Client: The target is a beta/gamma crystallin 'Greek key' domain-containing protein from Coccomyxa.

Target sequence: MKAVHVILFAALATLCAARELKQATTGRVTFFDNTNYSGGGQAFEARVPASGCGDCNDLNFVRTNSWESYTSNAGNYIVLYDGHFCTGTASGQLPAKQGPIRGSLADSVDSFKLCN

Starting nanobody, numbered sequentially like the target: QVQLVESGGGSVQAGGSLRLSCAASGRTFSTLIFAWFRQAPGKERENVAVIGPSGSNAYYAESVKGRFTISRDNAKNTVYLQMNSLKPEDTAVYYCAAVPPGRKRLLEDDGWDYWGQGTQVTVSS

Backbone model:
């Protein structure tokens, strides 16, 4: 049972995993006022390619950005920027699922990329 | 040092179209952020549109969304503003502006380092 069915399951699981990892998807990133994922939130759709980073996503130009945490339903990592058009100081690679926004980027994020 | 020269202004009837050009000279065109601003008589200068260094992302003021398109051609060192469905309230002097990346106040007139001399657009009813 294990020897024969394990090979079949492993092959099917590998195909499913490979298919999902090689498809671009649209993720949804939500930014929050507080570091604990609370307060007013605003959501942004972001393309997540099969590998690497998607296009730059700019936050709202007309409001002062006050974001102190984020969540995402897709991607492996996120890169935050304190300038528009993904310019200025970058956060480096942060876990995409969620995280507080710390240091000089707190209340200063103007754009981001969602990445695999 | 960057120099900006606008052209393409003129008079047009309401509902018409114009295309403004902003020729940039100096180093680092491809890394700069550009904008169009406008100033109507008796009003403060206001942002119209902003375009990032790649040309793929842009911001538009609410009053011009769907009617105006900002674009750039990095090979020709030129920024454009295509203005369609023009209205009398679009009458103003239009200015091209540029700034290096990383600036926070891109919708504010004092957030920009380089300015053109402006070109007049007049829309008659």
């Amino acid at each position: 049972m294990k020897a024969v069915h394990v090979i079949l399951f492993a092959a099917l699981a590998t195909l499913c995993a490979a298919r999902e990892l090689k498809q671009a998807t649209t993720g949804r990133v939500t930014f929050f006022d507080n570091t604990n994922y609370s307060g007013g939130g605003q959501a942004f759709e972001a393309r997540v390619p099969a590998s690497g980073c998607g296009d730059c996503n700019d936050l709202n130009f007309v409001r002062t950005n006050s974001w102190e945490s984020y969540t995402s339903n897709a991607g492996n990592y996120i890169v935050l920027y304190d300038g528009h058009f993904c310019t200025g100081t970058a956060s480096g690679q942060l876990p995409a699922k969620q995280g507080p926004i710390r240091g000089s980027l707190a209340d200063s994020v103007d754009s981001f990329k969602l990445c695999n | 040092q960057v120099q900006l020269v606008e052209s393409g202004g003129g008079s047009v009837q309401a509902g018409g179209s114009l295309r403004l050009s902003c020729a940039a000279s100096g180093r680092t065109f491809s890394t700069l952020i550009f904008a169009w601003f406008r100033q109507a008589p008796g009003k403060e200068r206001e942002n119209v549109a902003v375009i990032g260094p790649s040309g793929s992302n842009a911001y538009y003021a609410e009053s011009v969304k769907g009617r105006f398109t900002i674009s750039r051609d990095n090979a020709k060192n030129t920024v454009y503003l295509q203005m369609n469905s023009l209205k009398p309230e679009d009458t103003a002097v239009y200015y091209c502006a540029a700034v290096p990346p990383g600036r926070k106040r891109l919708l504010e007139d004092d957030g920009w380092d380089y300015w053109g001399q402006g070109t007049q657009v007049t829309v008659s009813s």

Consultant: The structures and binding effects here are all predicted rather than measured, and they could be mistaken.

Client: Is G52R, in the binder's CDR2, harmful or helpful?

Consultant: Very harmful, according to the prediction. Gly52 only grazes the target's Phe85, and with arginine there the binder has no reliable placement on the target. Glycine has no side chain, so there may simply be too little room for a long, charged one.

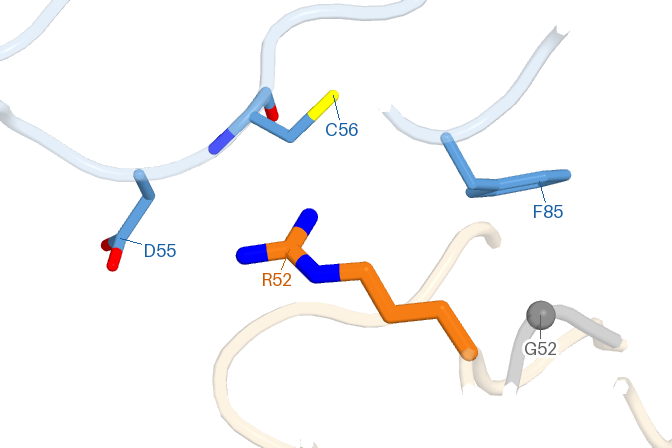
G52R beside target Asp55, Cys56 and Phe85, with the old residue in gray, the new side chain in orange and target residues in blue. The close-ups each come from a single predicted structure, whose polar contacts are dashed; the text goes by what most predictions agree on, which may be fewer bonds.

Client: Rate Y59P, also in CDR2: helps, hurts, or neutral?

Consultant: Neutral for predicted binding, so Tyr59 stays. Proline rests against target Phe61 as tyrosine does. Binder Ala58 also reaches Phe61, and binder Lys104 adds a hydrogen bond from its backbone to target His84, but binder Asn57 loses its hold on target Cys56 and Phe85. The gains and losses may cancel.

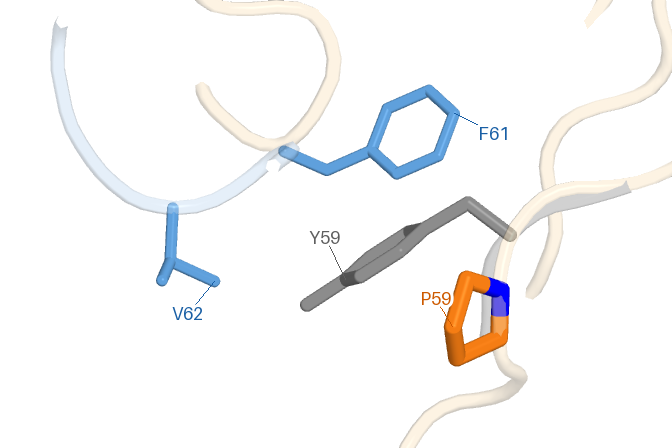
Y59P with target Phe61 and Val62.

Client: Rate K104H, in CDR3, as positive, negative, or null for affinity.

Consultant: Null is the expectation, and Lys104 is kept. Lysine forms a salt bridge with target Asp110 and hydrogen bonds to the backbone of target Asp82 and Ser108. Histidine instead touches and hydrogen-bonds to that aspartate, while its backbone bonds to target His84. New hydrogen bonds from binder Arg105 and Leu106 to the target backbone at Val62 and Phe61 may make up the difference.

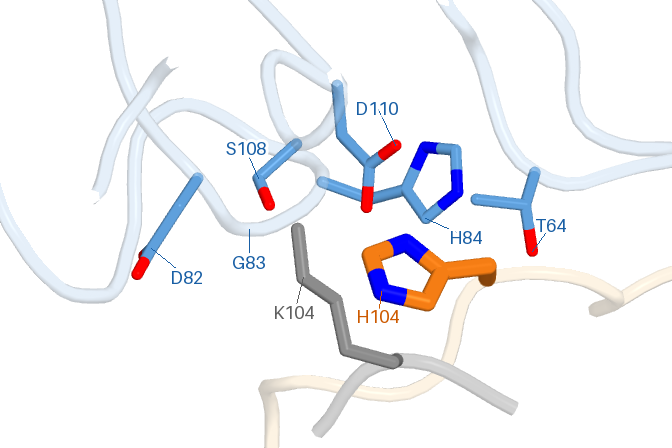
K104H among target Asp82, His84, Ser108 and Asp110.

Client: Assess whether P53T, in CDR2, damages binding to the target.

Consultant: It does; predicted binding suffers. Pro53 lies against target Phe85, whereas the threonine design yields no dependable complex. Proline both stiffens a loop and offers a nonpolar ring to an aromatic neighbor, and threonine probably does neither job as well.

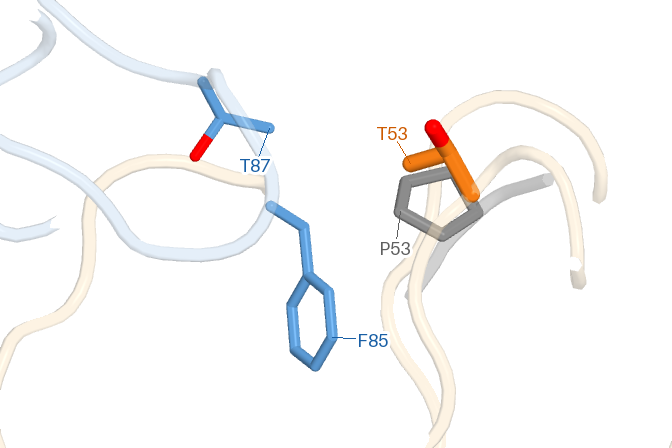
P53T near target Phe85 and Thr87.

Client: Is L106A, in CDR3, harmful or helpful?

Consultant: Harmful, apparently, with a large computed loss. Leu106 sits against target His84, and trimming it to alanine leaves the binding arrangement uncertain. The leucine likely fills space at the interface that a lone methyl group cannot.

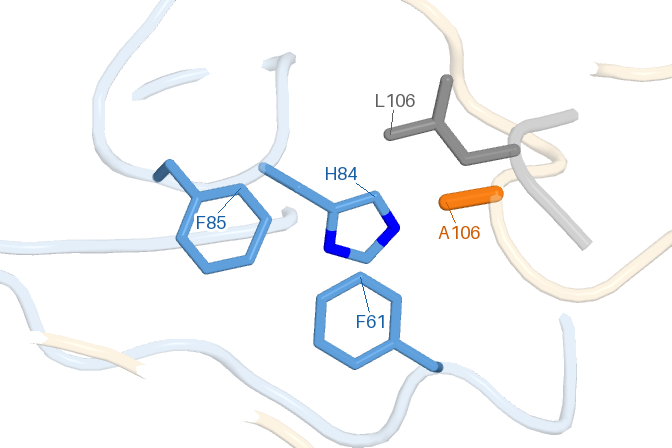
L106A with target Phe61, His84 and Phe85.

Client: Rate P101L, in CDR3: helps, hurts, or neutral?

Consultant: Hurts, as modelled. Pro101 contacts target Thr87, but the leucine design settles into no trustworthy pose, so there are no new contacts to read. Since both residues are nonpolar, proline's compact shape or its restraint on the loop may be what matters.

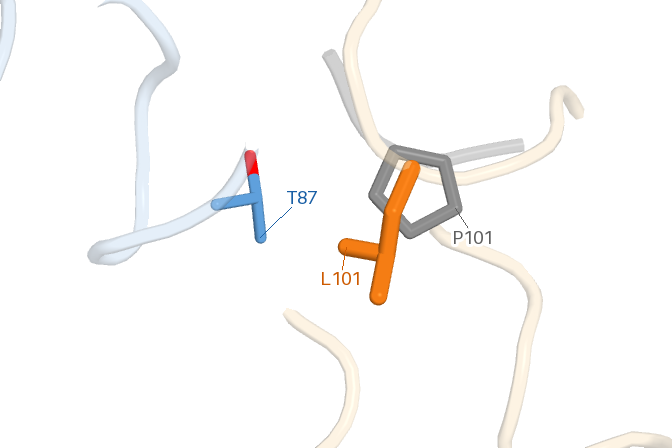
P101L laid onto the working design's pose, next to target Thr87.

Client: Rate L107E, in CDR3, as positive, negative, or null for affinity.

Consultant: Negative, by the prediction. Leu107 touches both Phe61 and Val62 of the target. Glutamate keeps only Val62, although binder Val50 picks up a contact with Phe61. A carboxylate is costly to pull out of water, which probably makes it a poor match for this hydrophobic patch.

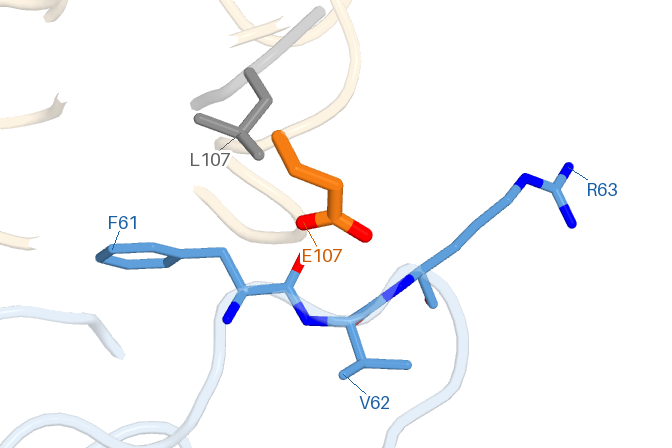
L107E beside target Phe61, Val62 and Arg63.

Client: Assess whether L106F damages binding.

Consultant: It does; binding is expected to weaken. Where leucine nestles against target His84, phenylalanine gives no convincing docked structure. Taken with the alanine result, this suggests that the site selects for size and shape, with a methyl too small and a flat ring too bulky or rigid.

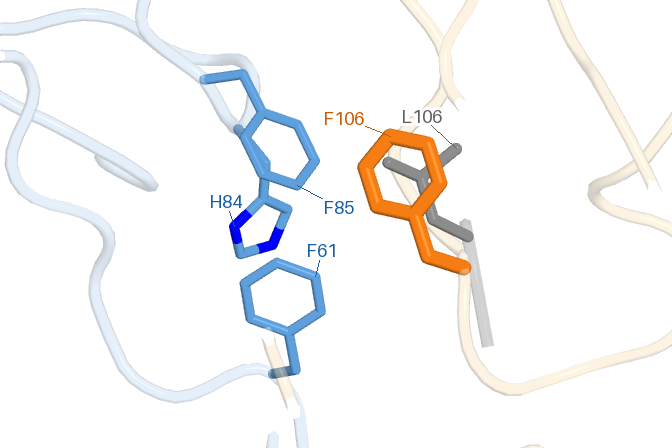
L106F with target Phe61, His84 and Phe85.

Client: Is D110S, in the binder's CDR3, harmful or helpful?

Consultant: Neither, apparently: computed binding is about the same. The binder's Asp110, distinct from the target residue of the same number, makes no lasting contact with the target in this design, and neither does serine. That fits the lack of effect, and the aspartate stays.

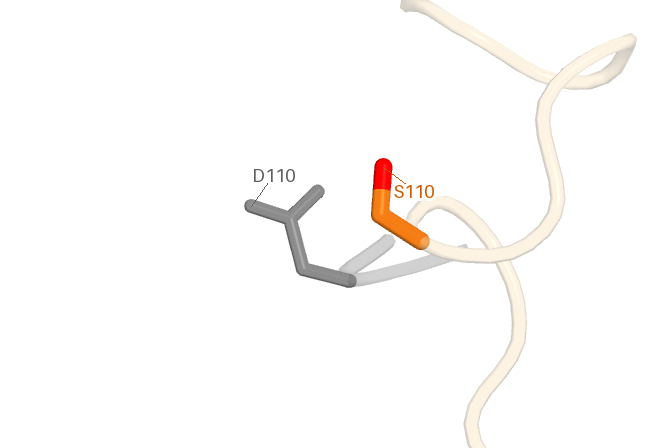
D110S on the binder, with no target residue close enough to draw.

Client: Rate P53E: helps, hurts, or neutral?

Consultant: Hurts badly, in the prediction. With glutamate replacing the proline that leans on target Phe85, no credible complex emerges. Like threonine, glutamate removes the ring, and it also brings a negative charge toward an aromatic surface, which could explain the larger loss.

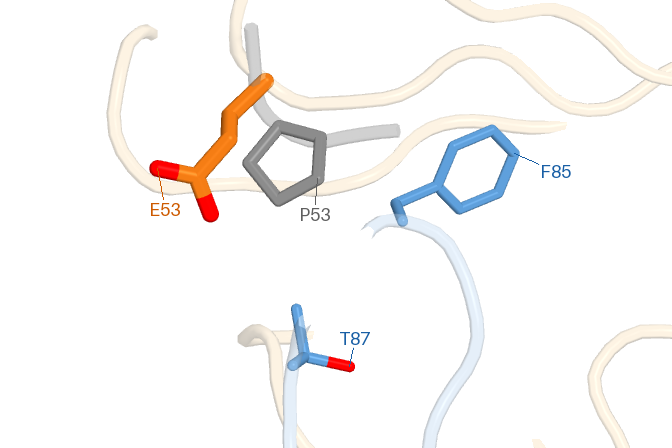
P53E near target Phe85 and Thr87.

Client: Rate K104Y as positive, negative, or null for affinity.

Consultant: Negative, as computed. Lys104 reaches target Asp110 and the backbone of Asp82 and Ser108, while the tyrosine design cannot be placed with confidence. Histidine is tolerated here, so a ring as such is unlikely to be the problem. Tyrosine may be too large to present its donor group to this polar site.

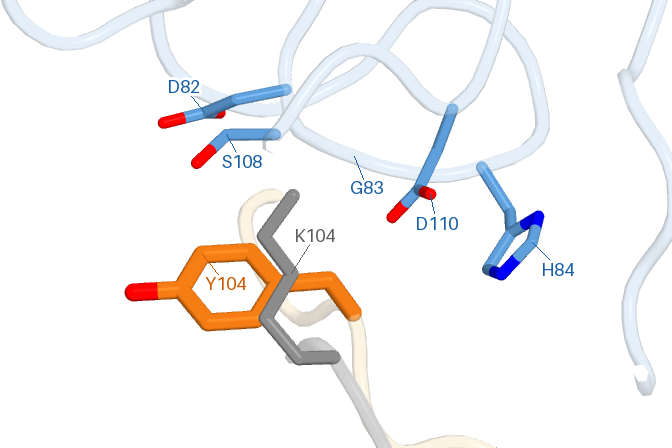
K104Y among target Asp82, His84, Ser108 and Asp110.

Client: Assess whether G111E, in CDR3, damages binding to the target.

Consultant: It doesn't; predicted binding improves, and this becomes the working design. Neither glycine nor glutamate touches the target consistently, so direct contacts don't explain the gain. Elsewhere, binder Arg105 now lies against target Val62 and Arg63, and the backbone of binder Lys104 bonds to target His84. Replacing a flexible glycine may steady the loop in a useful shape.

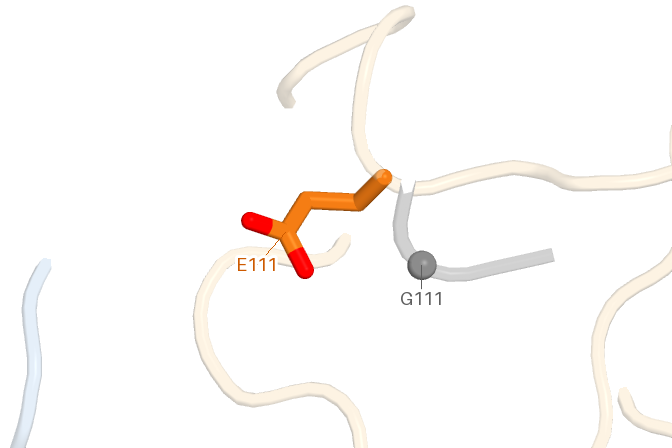
G111E on the binder, with no target residue near enough to show.

Client: On that background, is R105A in CDR3 harmful or helpful?

Consultant: Helpful, the prediction says, and it joins G111E in the working design. Arg105 touches target Val62 and Arg63, while alanine keeps only Arg63. Binder Asp110 and Glu111 now both form salt bridges with Arg63, and binder Lys104 leans on it too, though a backbone hydrogen bond between binder Leu106 and target Phe61 is lost. Removing a bulky positive neighbor plausibly frees the target's arginine to pair with the binder's acids.

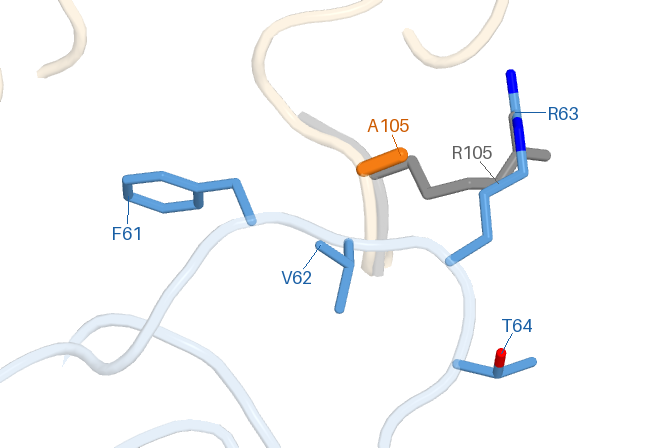
R105A with target Phe61, Val62, Arg63 and Thr64.

Client: Rate K104D: helps, hurts, or neutral?

Consultant: Hurts predicted binding, relative to the updated working design. Aspartate preserves the contact with target Arg63 and the bond from its own backbone to target His84. It gives up lysine's hydrogen bonds to target Asp82 and Ser108, and the salt bridge with target Asp110 becomes a close meeting of two negative charges. Lost bonds and repulsion probably both contribute.

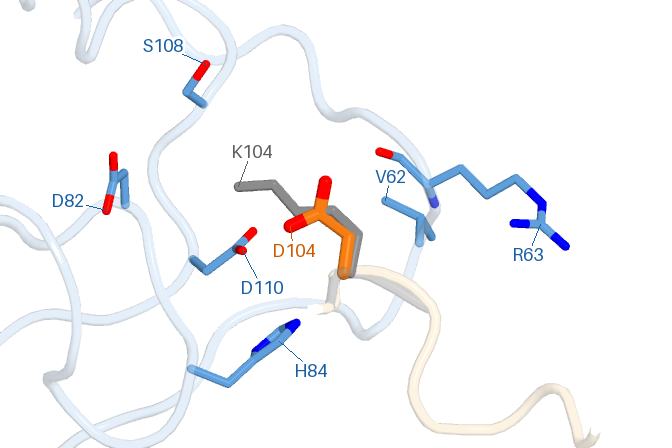
K104D among target Arg63, Asp82, His84, Ser108 and Asp110.

Client: Rate N57I, in CDR2, as positive, negative, or null for affinity.

Consultant: Most likely negative, going by the prediction. Asn57 touches target Phe85 and hydrogen-bonds to the backbone of target Cys56. Isoleucine touches both residues, but its side chain cannot make that bond, and the extra nonpolar contact seems not to repay it. Y59P loses the same bond without a clear cost, though it gains another elsewhere.

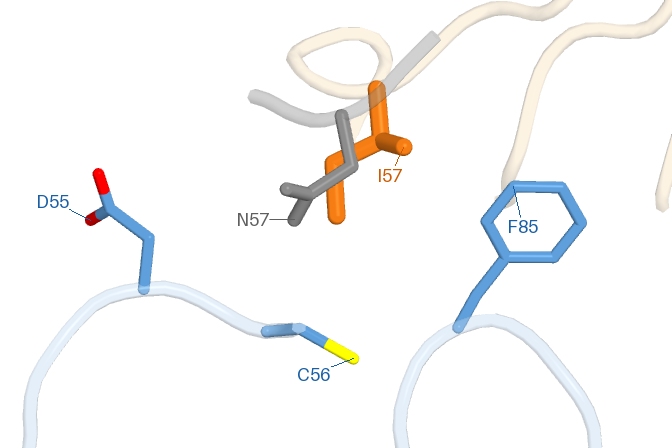
N57I beside target Asp55, Cys56 and Phe85.

Client: Assess whether P101N damages binding.

Consultant: It does; modelled binding suffers. Asparagine keeps proline's contact with target Thr87 and adds a hydrogen bond to it, while binder Leu106 gains a contact with target Phe85. The contacts therefore don't account for the loss. Since leucine also fares worse here, proline's control of the backbone is a reasonable guess.

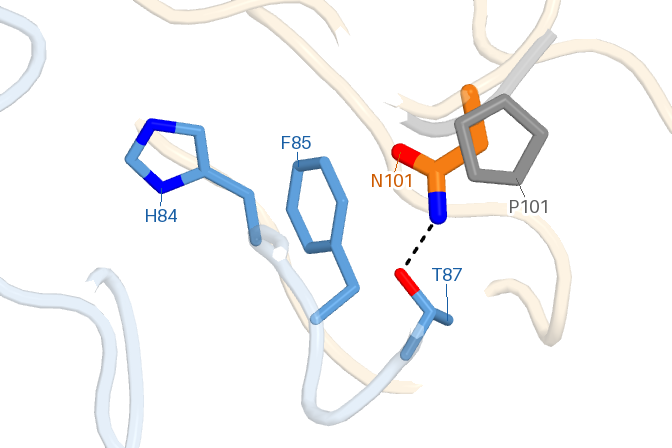
P101N with target His84, Phe85 and Thr87.

Client: Is L107F harmful or helpful?

Consultant: Helpful for predicted binding, so it is carried forward. In the working design Leu107 rests on target Phe61, and phenylalanine keeps that partner while offering it an aromatic ring. Binder Tyr59 also gains contacts with target Asp58 and Phe85, including a hydrogen bond to Asp58. The benefit may come from the paired rings, from a better seating of CDR2, or from both.

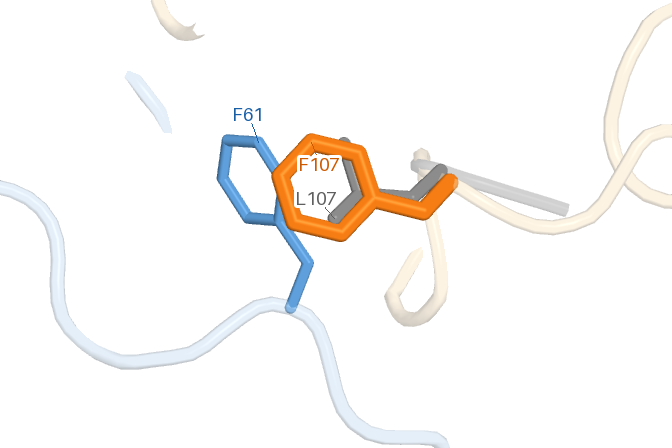
L107F next to target Phe61.

Client: Which design comes out best overall?

Consultant: The one carrying G111E/R105A/L107F. It is predicted to bind far better than the starting nanobody, and its interface is modelled with confidence.

Final sequence: QVQLVESGGGSVQAGGSLRLSCAASGRTFSTLIFAWFRQAPGKERENVAVIGPSGSNAYYAESVKGRFTISRDNAKNTVYLQMNSLKPEDTAVYYCAAVPPGRKALFEDDEWDYWGQGTQVTVSS

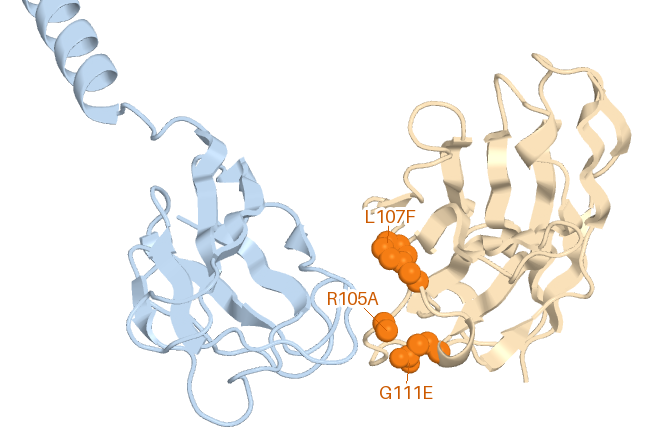
The whole final complex, with the target in pale blue, the binder in pale orange and the side chains of G111E/R105A/L107F as orange spheres.

Client: What does this target want from a binder?

Consultant: The predictions favor close nonpolar cover for the target's Phe61 and Phe85. Binder Ile33, Pro53 and Asn57 meet Phe85, binder Val50 and Phe107 meet Phe61, and binder Tyr59 and Leu106 touch both, with Leu106 also against target His84. Fit matters at each site: phenylalanine is preferred to leucine at binder position 107, but leucine is preferred at 106.

Around that core, they favor matched polar groups. Binder position 104 suits a donor for target Asp110, with lysine also bonding to the target backbone and histidine doing about as well in the starting design. Binder Asn57 supplies an amide for the backbone of target Cys56. Target Arg63 is best served by a small residue at binder position 105, with acids at 110 and 111, whose salt bridges appear only once Arg105 is replaced.

They also favor keeping binder Gly52, Pro53 and Pro101, probably for tight fit and loop shape. The changes to avoid, on these predictions, are a bulky residue at 52, an acid at 53, 104 or 107, tyrosine at 104 and isoleucine at 57, along with shrinking or enlarging Leu106.